Mutating a minibinder against a bacterial SLT domain protein

The binder covers a stretch of helices and loops on a bacterial transglycosylase SLT domain-containing protein, where nonpolar patches lie among charged side chains and exposed backbone. Everything said here about binding, structures and outcomes alike, is computed rather than measured.

Target sequence: MAKMLASQTLALVIRPALEKLSLWSLSAEELVLGTAIVESGLTYLKQHGDGPALGLWQVEPATHDDLYTNFLNFRPKLGSKLMELRAAGLSLDENLATNLMYGAAVCRLCYYRKPDALPAAGDIEGQASFWKQHYNTIFGKGTVRKYVYKVQQVLKLE

Starting binder, 64 residues: MVDVSKLSPWERLHYKVMMEEGFSDEAFLQEIEDDANLPSANSDSPANEEARARARARRLARRR

A model of the two together, with the target as the first chain:
Amino acid sequence: MAKMLASQTLALVIRPALEKLSLWSLSAEELVLGTAIVESGLTYLKQHGDGPALGLWQVEPATHDDLYTNFLNFRPKLGSKLMELRAAGLSLDENLATNLMYGAAVCRLCYYRKPDALPAAGDIEGQASFWKQHYNTIFGKGTVRKYVYKVQQVLKLE
Amino acid sequence: MVDVSKLSPWERLHYKVMMEEGFSDEAFLQEIEDDANLPSANSDSPANEEARARARARRLARRR
């Protein structure tokens, strides 16, 4: 199945988005890339079937709305940085689905609002656990083992 | 001089990206060291914001 190159996704999408937010680090970009790998395989922009999740990071509209209502409204400088990434002619949900830098930034902010320290750069097991605890959660069907396997497979082949 | 066979899976991806962007082996090693010295906290404290801003500035300076 055709997919985006992880190296190009990192260099052209994720890193620039995180730099725009002033929230870049190796640990952050690894987690954001790993999340896209496990959530969409870097292959699809909309959840299969009737599920509501959008973009490479599979963010639900409710999670997206909650980010604005309960986090960004209290951080106007950060909210402005995110809004500067959007394509003004598209709705926020359309940006989430189709504007890759916007989607990467939203993913980063979903982690940033959590109080726990990010797993260290290089720590695939820690990244998988952090993703399962804070992103995929008890309602998601993903597993730590699936995250580790998929990320290792992509990094081996790239 | 970097021995690619000794890099972790993540480090290999970072190295590939940096070499494609024209960075030196020394710039790559410095970026890894700089990141290890960043605060690990996922918080928006002023100290963490300053540390990330300094790391970003160092990385951008090395791009040339």

On the binder's first helix, W10 lies against target L33, I124, V151 and L155. The second helix passes target W24 and L26, the following loop reaches target R108 and Y112, and the third helix faces target E19. Each mutant is made from, and compared with, the best design so far, called the working design.

Mutant 1. D35E in the second helix and N42Y in the loop leave the ranking about the same. The longer glutamate adds hydrogen bonds to target S27, while tyrosine gives up asparagine's bonds to target R108 and the backbone of Y111, K114 and D116. A gain may be offsetting a loss, and neither mutation is kept.

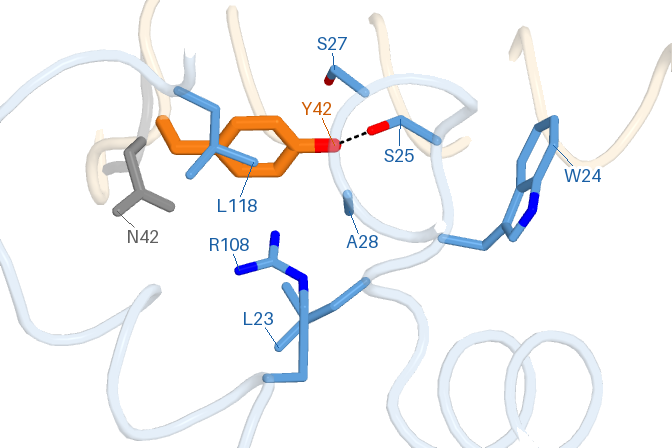
N42Y with target S25, R108 and L118; close-ups show old side chains in gray, new ones in orange and target residues in blue. Only one of the repeated predictions is pictured each time, with dashes for its possible hydrogen bonds; only those that persist from model to model count as bonds in the text.

Mutant 2. With W10I and H14W in the first helix, the design ranks far lower. W10 had covered the nonpolar patch and hydrogen-bonded to target Q127, while H14 bonded to target E29 and E30. The mutant cannot be placed reliably, but shrinking one side chain and enlarging its neighbour plausibly spoils the helix's fit.

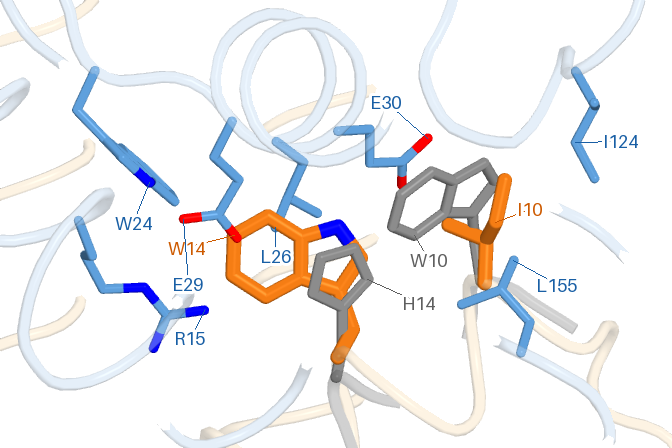
W10I and H14W laid onto the earlier design's pose, with target E29, E30, I124 and L155.

Mutant 3. E31Q, S40G and R59V make little difference to the prediction. Q31 still touches target W24 and adds L26. G40 loses a backbone hydrogen bond to target L118, and V59 loses the salt bridge to target E19. Those links seem dispensable in this combination, but the starting design stays.

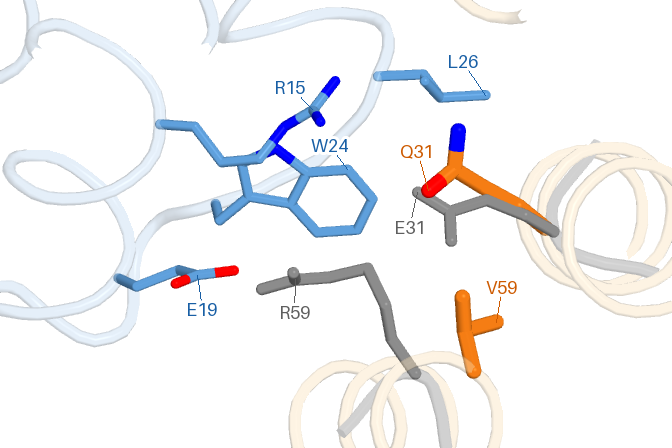
E31Q and R59V with target R15, E19, W24 and L26.

Mutant 4. Combining P9W, W10V and A41D makes the modelled interface deteriorate sharply. Previously P9 and W10 both rested on target L155, while A41 only grazed target A117. No dependable arrangement emerges for the mutant. Valine is probably too small to replace tryptophan's broad ring, though the other mutations may contribute.

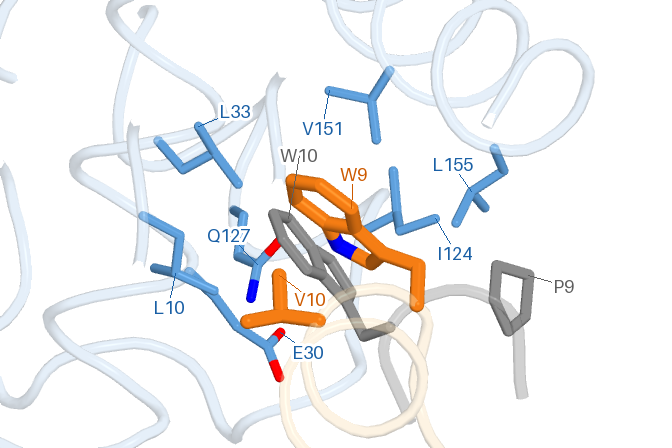
W10V and P9W with target L33, I124, V151 and L155.

Mutant 5. H14Y, K16E and N42D come out far behind in the prediction. The binder's position becomes uncertain, leaving only the old contacts as clues. K16E reverses a charge that paired with target E158, and H14Y replaces the partner of target E29 and E30. Aspartate at 42 also lacks the amide that donates hydrogen bonds to backbone carbonyls. Any of these could matter.

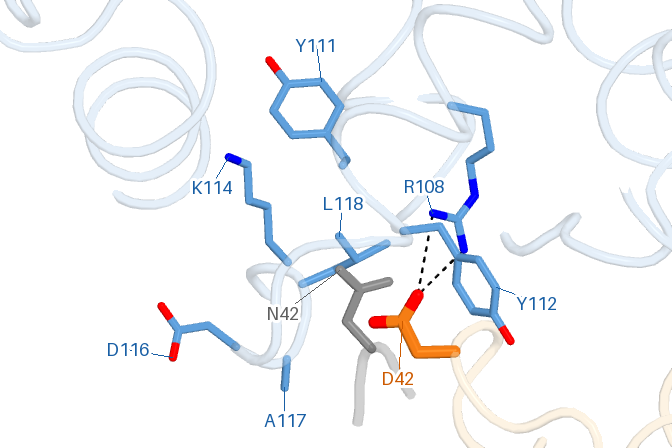
N42D with target R108, Y111, K114 and D116.

Mutant 6. With S43N in the loop and E49Q in the third helix, the modelled interface improves. Both original residues only brushed target Y112; now N43 rests against it, while Q49 has no lasting contact. The added packing may help, but hydrogen bonds to target E29 and L26 disappear elsewhere, so the contacts explain little. Both mutations enter the working design.

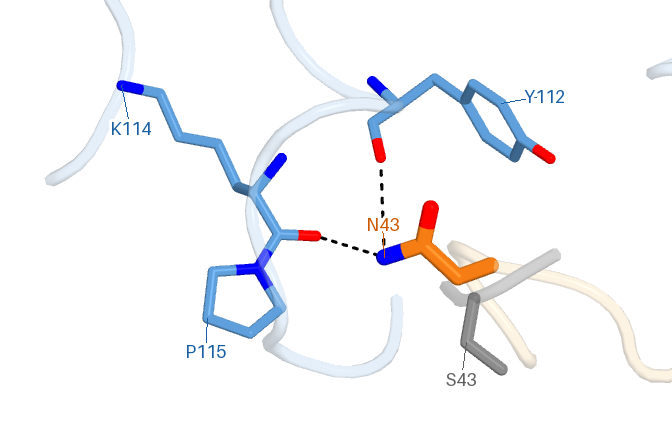
S43N with target Y112, K114 and P115.

Mutant 7. The pair A41P and N43D ranks lower. Where alanine skimmed target L118, proline lies against it and target S25, with a backbone hydrogen bond to target R108. D43 loses the packing on target Y112, although binder D44 gains contact there. These changes do not clearly account for the drop.

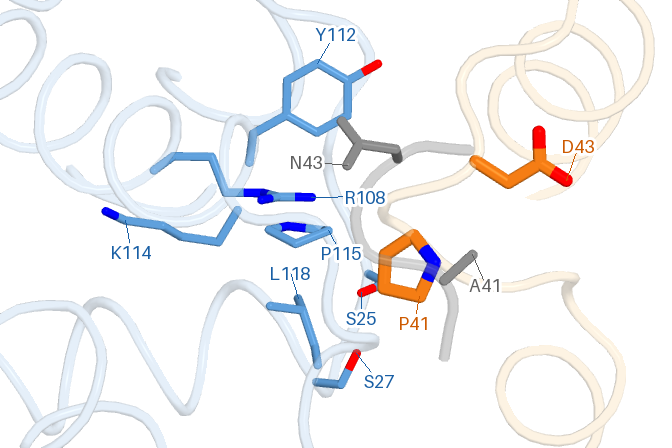
A41P and N43D with target S25, R108, Y112 and L118.

Mutant 8. After W10L and S40N, the modelled interaction gets weaker. Leucine still reaches target I124 and L155, but loses target L33, V151 and the hydrogen bond to Q127. N40 forms hydrogen bonds to target S27 and L118, which serine only grazed. The smaller side chain at 10 probably costs more than the loop gains.

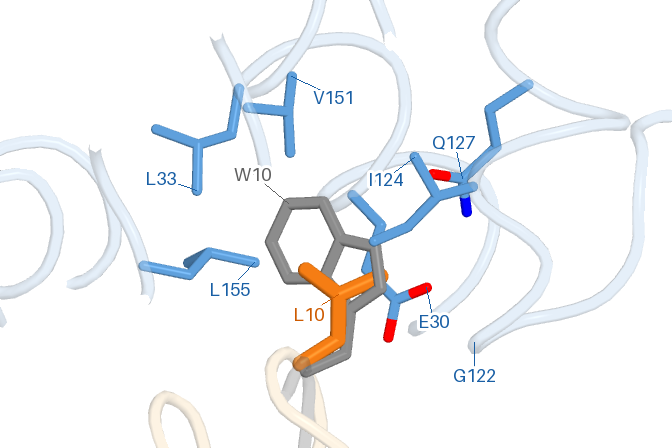
W10L with target L33, I124, Q127, V151 and L155.

Mutant 9. E31W, N43Y and R56P together fall behind in the prediction. W31 settles against target L26, but Y43 hardly meets target Y112, and P56 loses the salt bridge to target E19. Proline may also disturb the third helix, since it lacks the backbone NH used in helical hydrogen bonding.

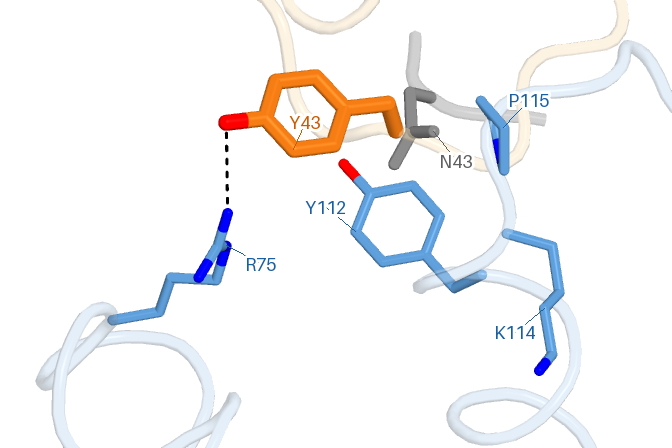
N43Y with target R75, Y112, K114 and P115.

Mutant 10. D35E with N43D makes the modelled interaction stronger. D35 simply lay against target L26; the longer E35 also hydrogen-bonds to the backbone of target L26 and S27 and to the S27 side chain, and touches target A121. D43 lets go of target Y112. Glutamate's reach is the likelier explanation, although neither mutation is tested alone. Both are carried forward.

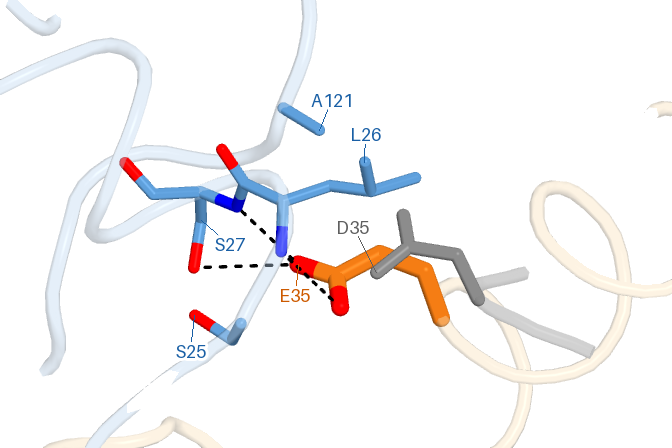
D35E with target S25, L26, S27 and A121.

Mutant 11. A design carrying P9L, S40P and L60K ranks much lower. L9 extends from target L155 to Q152 and K156, while position 60 stays out of steady contact. P40, lacking serine's hydrogen-bond donors, loses the bond to the target L118 backbone, and binder H14 loses its bond to target E29. Removing one proline and adding another may unfavorably reshape the backbone.

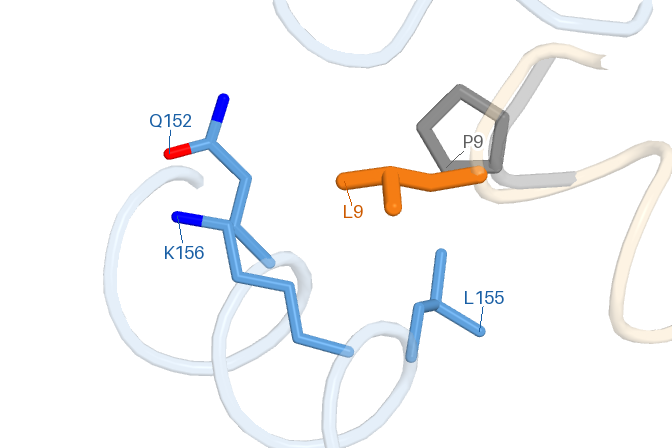
P9L with target Q152, L155 and K156.

Mutant 12. A41P, R56L and L60K come out ahead in the prediction. P41 keeps the backbone hydrogen bond to target R108 and adds packing on target S25 and L118. L56 trades arginine's glancing contact with target E19 for packing on target S22 and W24, while K60 finds no steady partner. Better nonpolar contact may be responsible, though A41P also appeared in the lower-ranked mutant 7. All three join the working design.

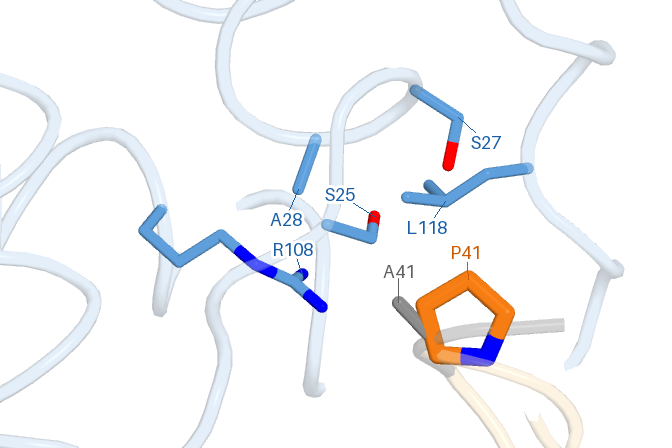
A41P with target S25, R108 and L118.

Mutant 13. With W10S and N42V, the modelled interface deteriorates severely. No trustworthy placement is found. Small, polar serine is unlikely to cover the patch around target I124 as tryptophan did, and valine's side chain cannot reproduce asparagine's hydrogen bonds. Their separate effects are unknown.

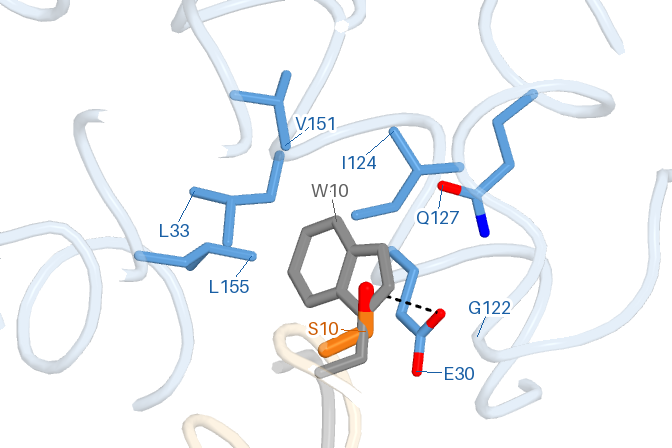
W10S with target L33, I124, Q127 and L155.

Mutant 14. E31V and R59M leave the modelled interaction much weaker. V31 makes closer contact with target L26, but M59 loses arginine's packing on target W24. Elsewhere, binder E35 and L38 lose target S25, and binder P41 loses its bond to target R108. The damage may come from a wider shift, since replacing both residues was tolerated in mutant 3.

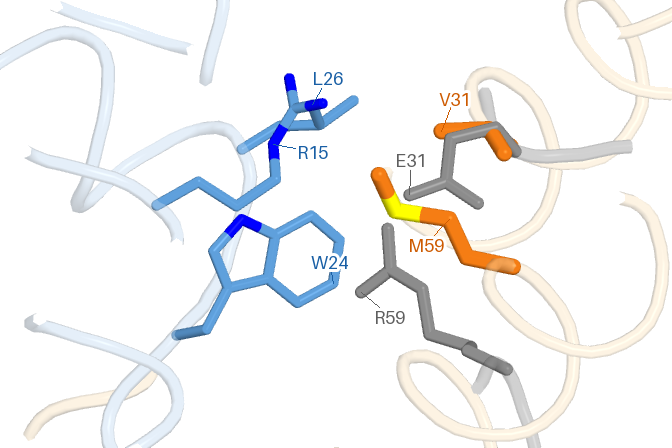
R59M and E31V with target R15, W24 and L26.

Mutant 15. D44R and R59Y finish roughly level with the working design. R44 gains packing on target F71 and hydrogen bonds to the backbone of target Y112 and R113, but puts a positive charge beside target R75, formerly a salt-bridge partner. Y59 keeps target W24 and bonds to target R15, while binder E35 loses some contacts. Gains and losses appear to cancel, and neither mutation is adopted.

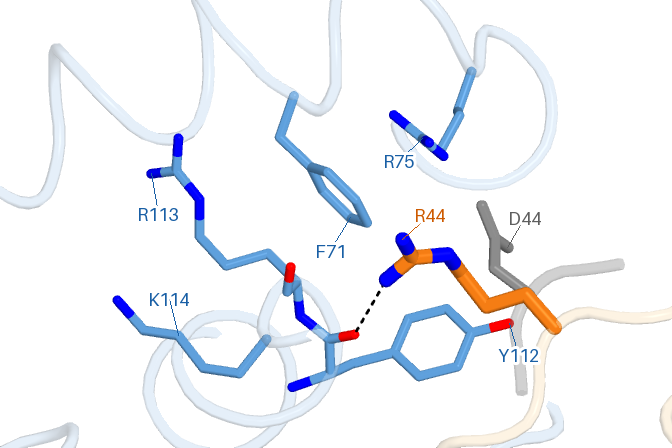
D44R with target F71, R75, Y112 and R113.

Mutant 16. L38H plus N42W ranks far lower. H38 loses leucine's contact with target S25. W42 rests on target A117 without asparagine's hydrogen bonds to target R108 and the nearby backbone. A bulky ring seems poorly suited to this polar site, though H38 and altered first-helix contacts may share the blame.

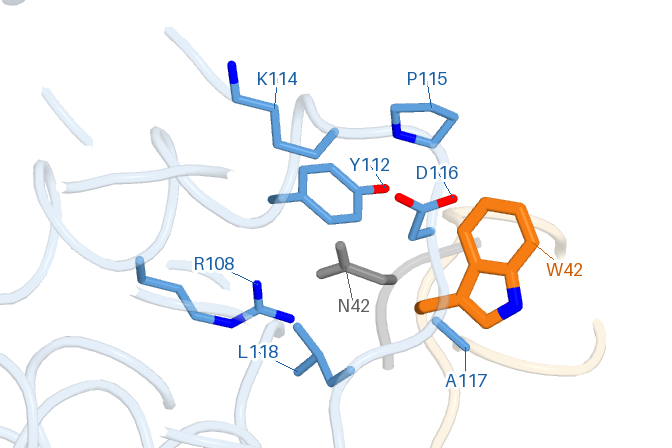
N42W with target R108, K114, D116 and A117.

The best design overall is mutant 12, which ranks far higher than the start and has a confidently predicted interface. It differs from the start by D35E, A41P, S43D, E49Q, R56L and L60K.

Final binder: MVDVSKLSPWERLHYKVMMEEGFSDEAFLQEIEDEANLPSPNDDSPANQEARARALARRKARRR

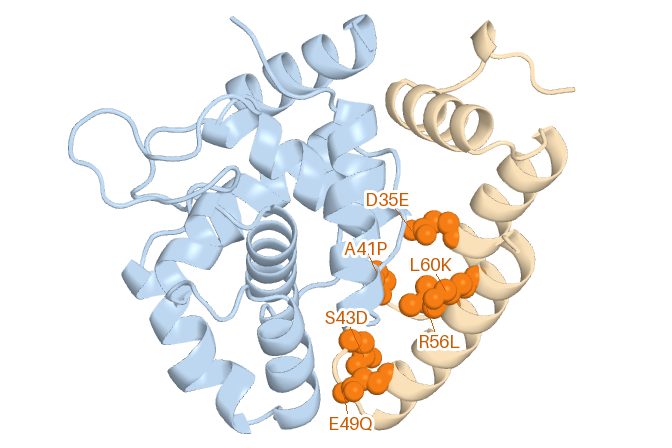
The final complex, with the target in pale blue, the binder in pale orange and side chains that differ from the start as orange spheres.

The predictions favor a binder built around W10 and N42, although mutations always came in groups, so individual roles are inferred. Position 10 appears to need a large aromatic side chain that covers the nonpolar patch and hydrogen-bonds to target Q127. Position 42 suits a compact amide that both donates and accepts hydrogen bonds; its replacement was tolerated only alongside D35E. On the first helix, H14 and K16 complement the target's glutamates.

The higher-ranked designs add glutamate at 35 to reach target L26 and S27, proline at 41 against target S25 and L118, and leucine at 56 beside target W24. The predictions argue against shrinking W10 or giving up the N42 amide, and more tentatively against proline at 40 or 56. Added contact alone is a poor guide, since several mutants gain packing and still rank lower.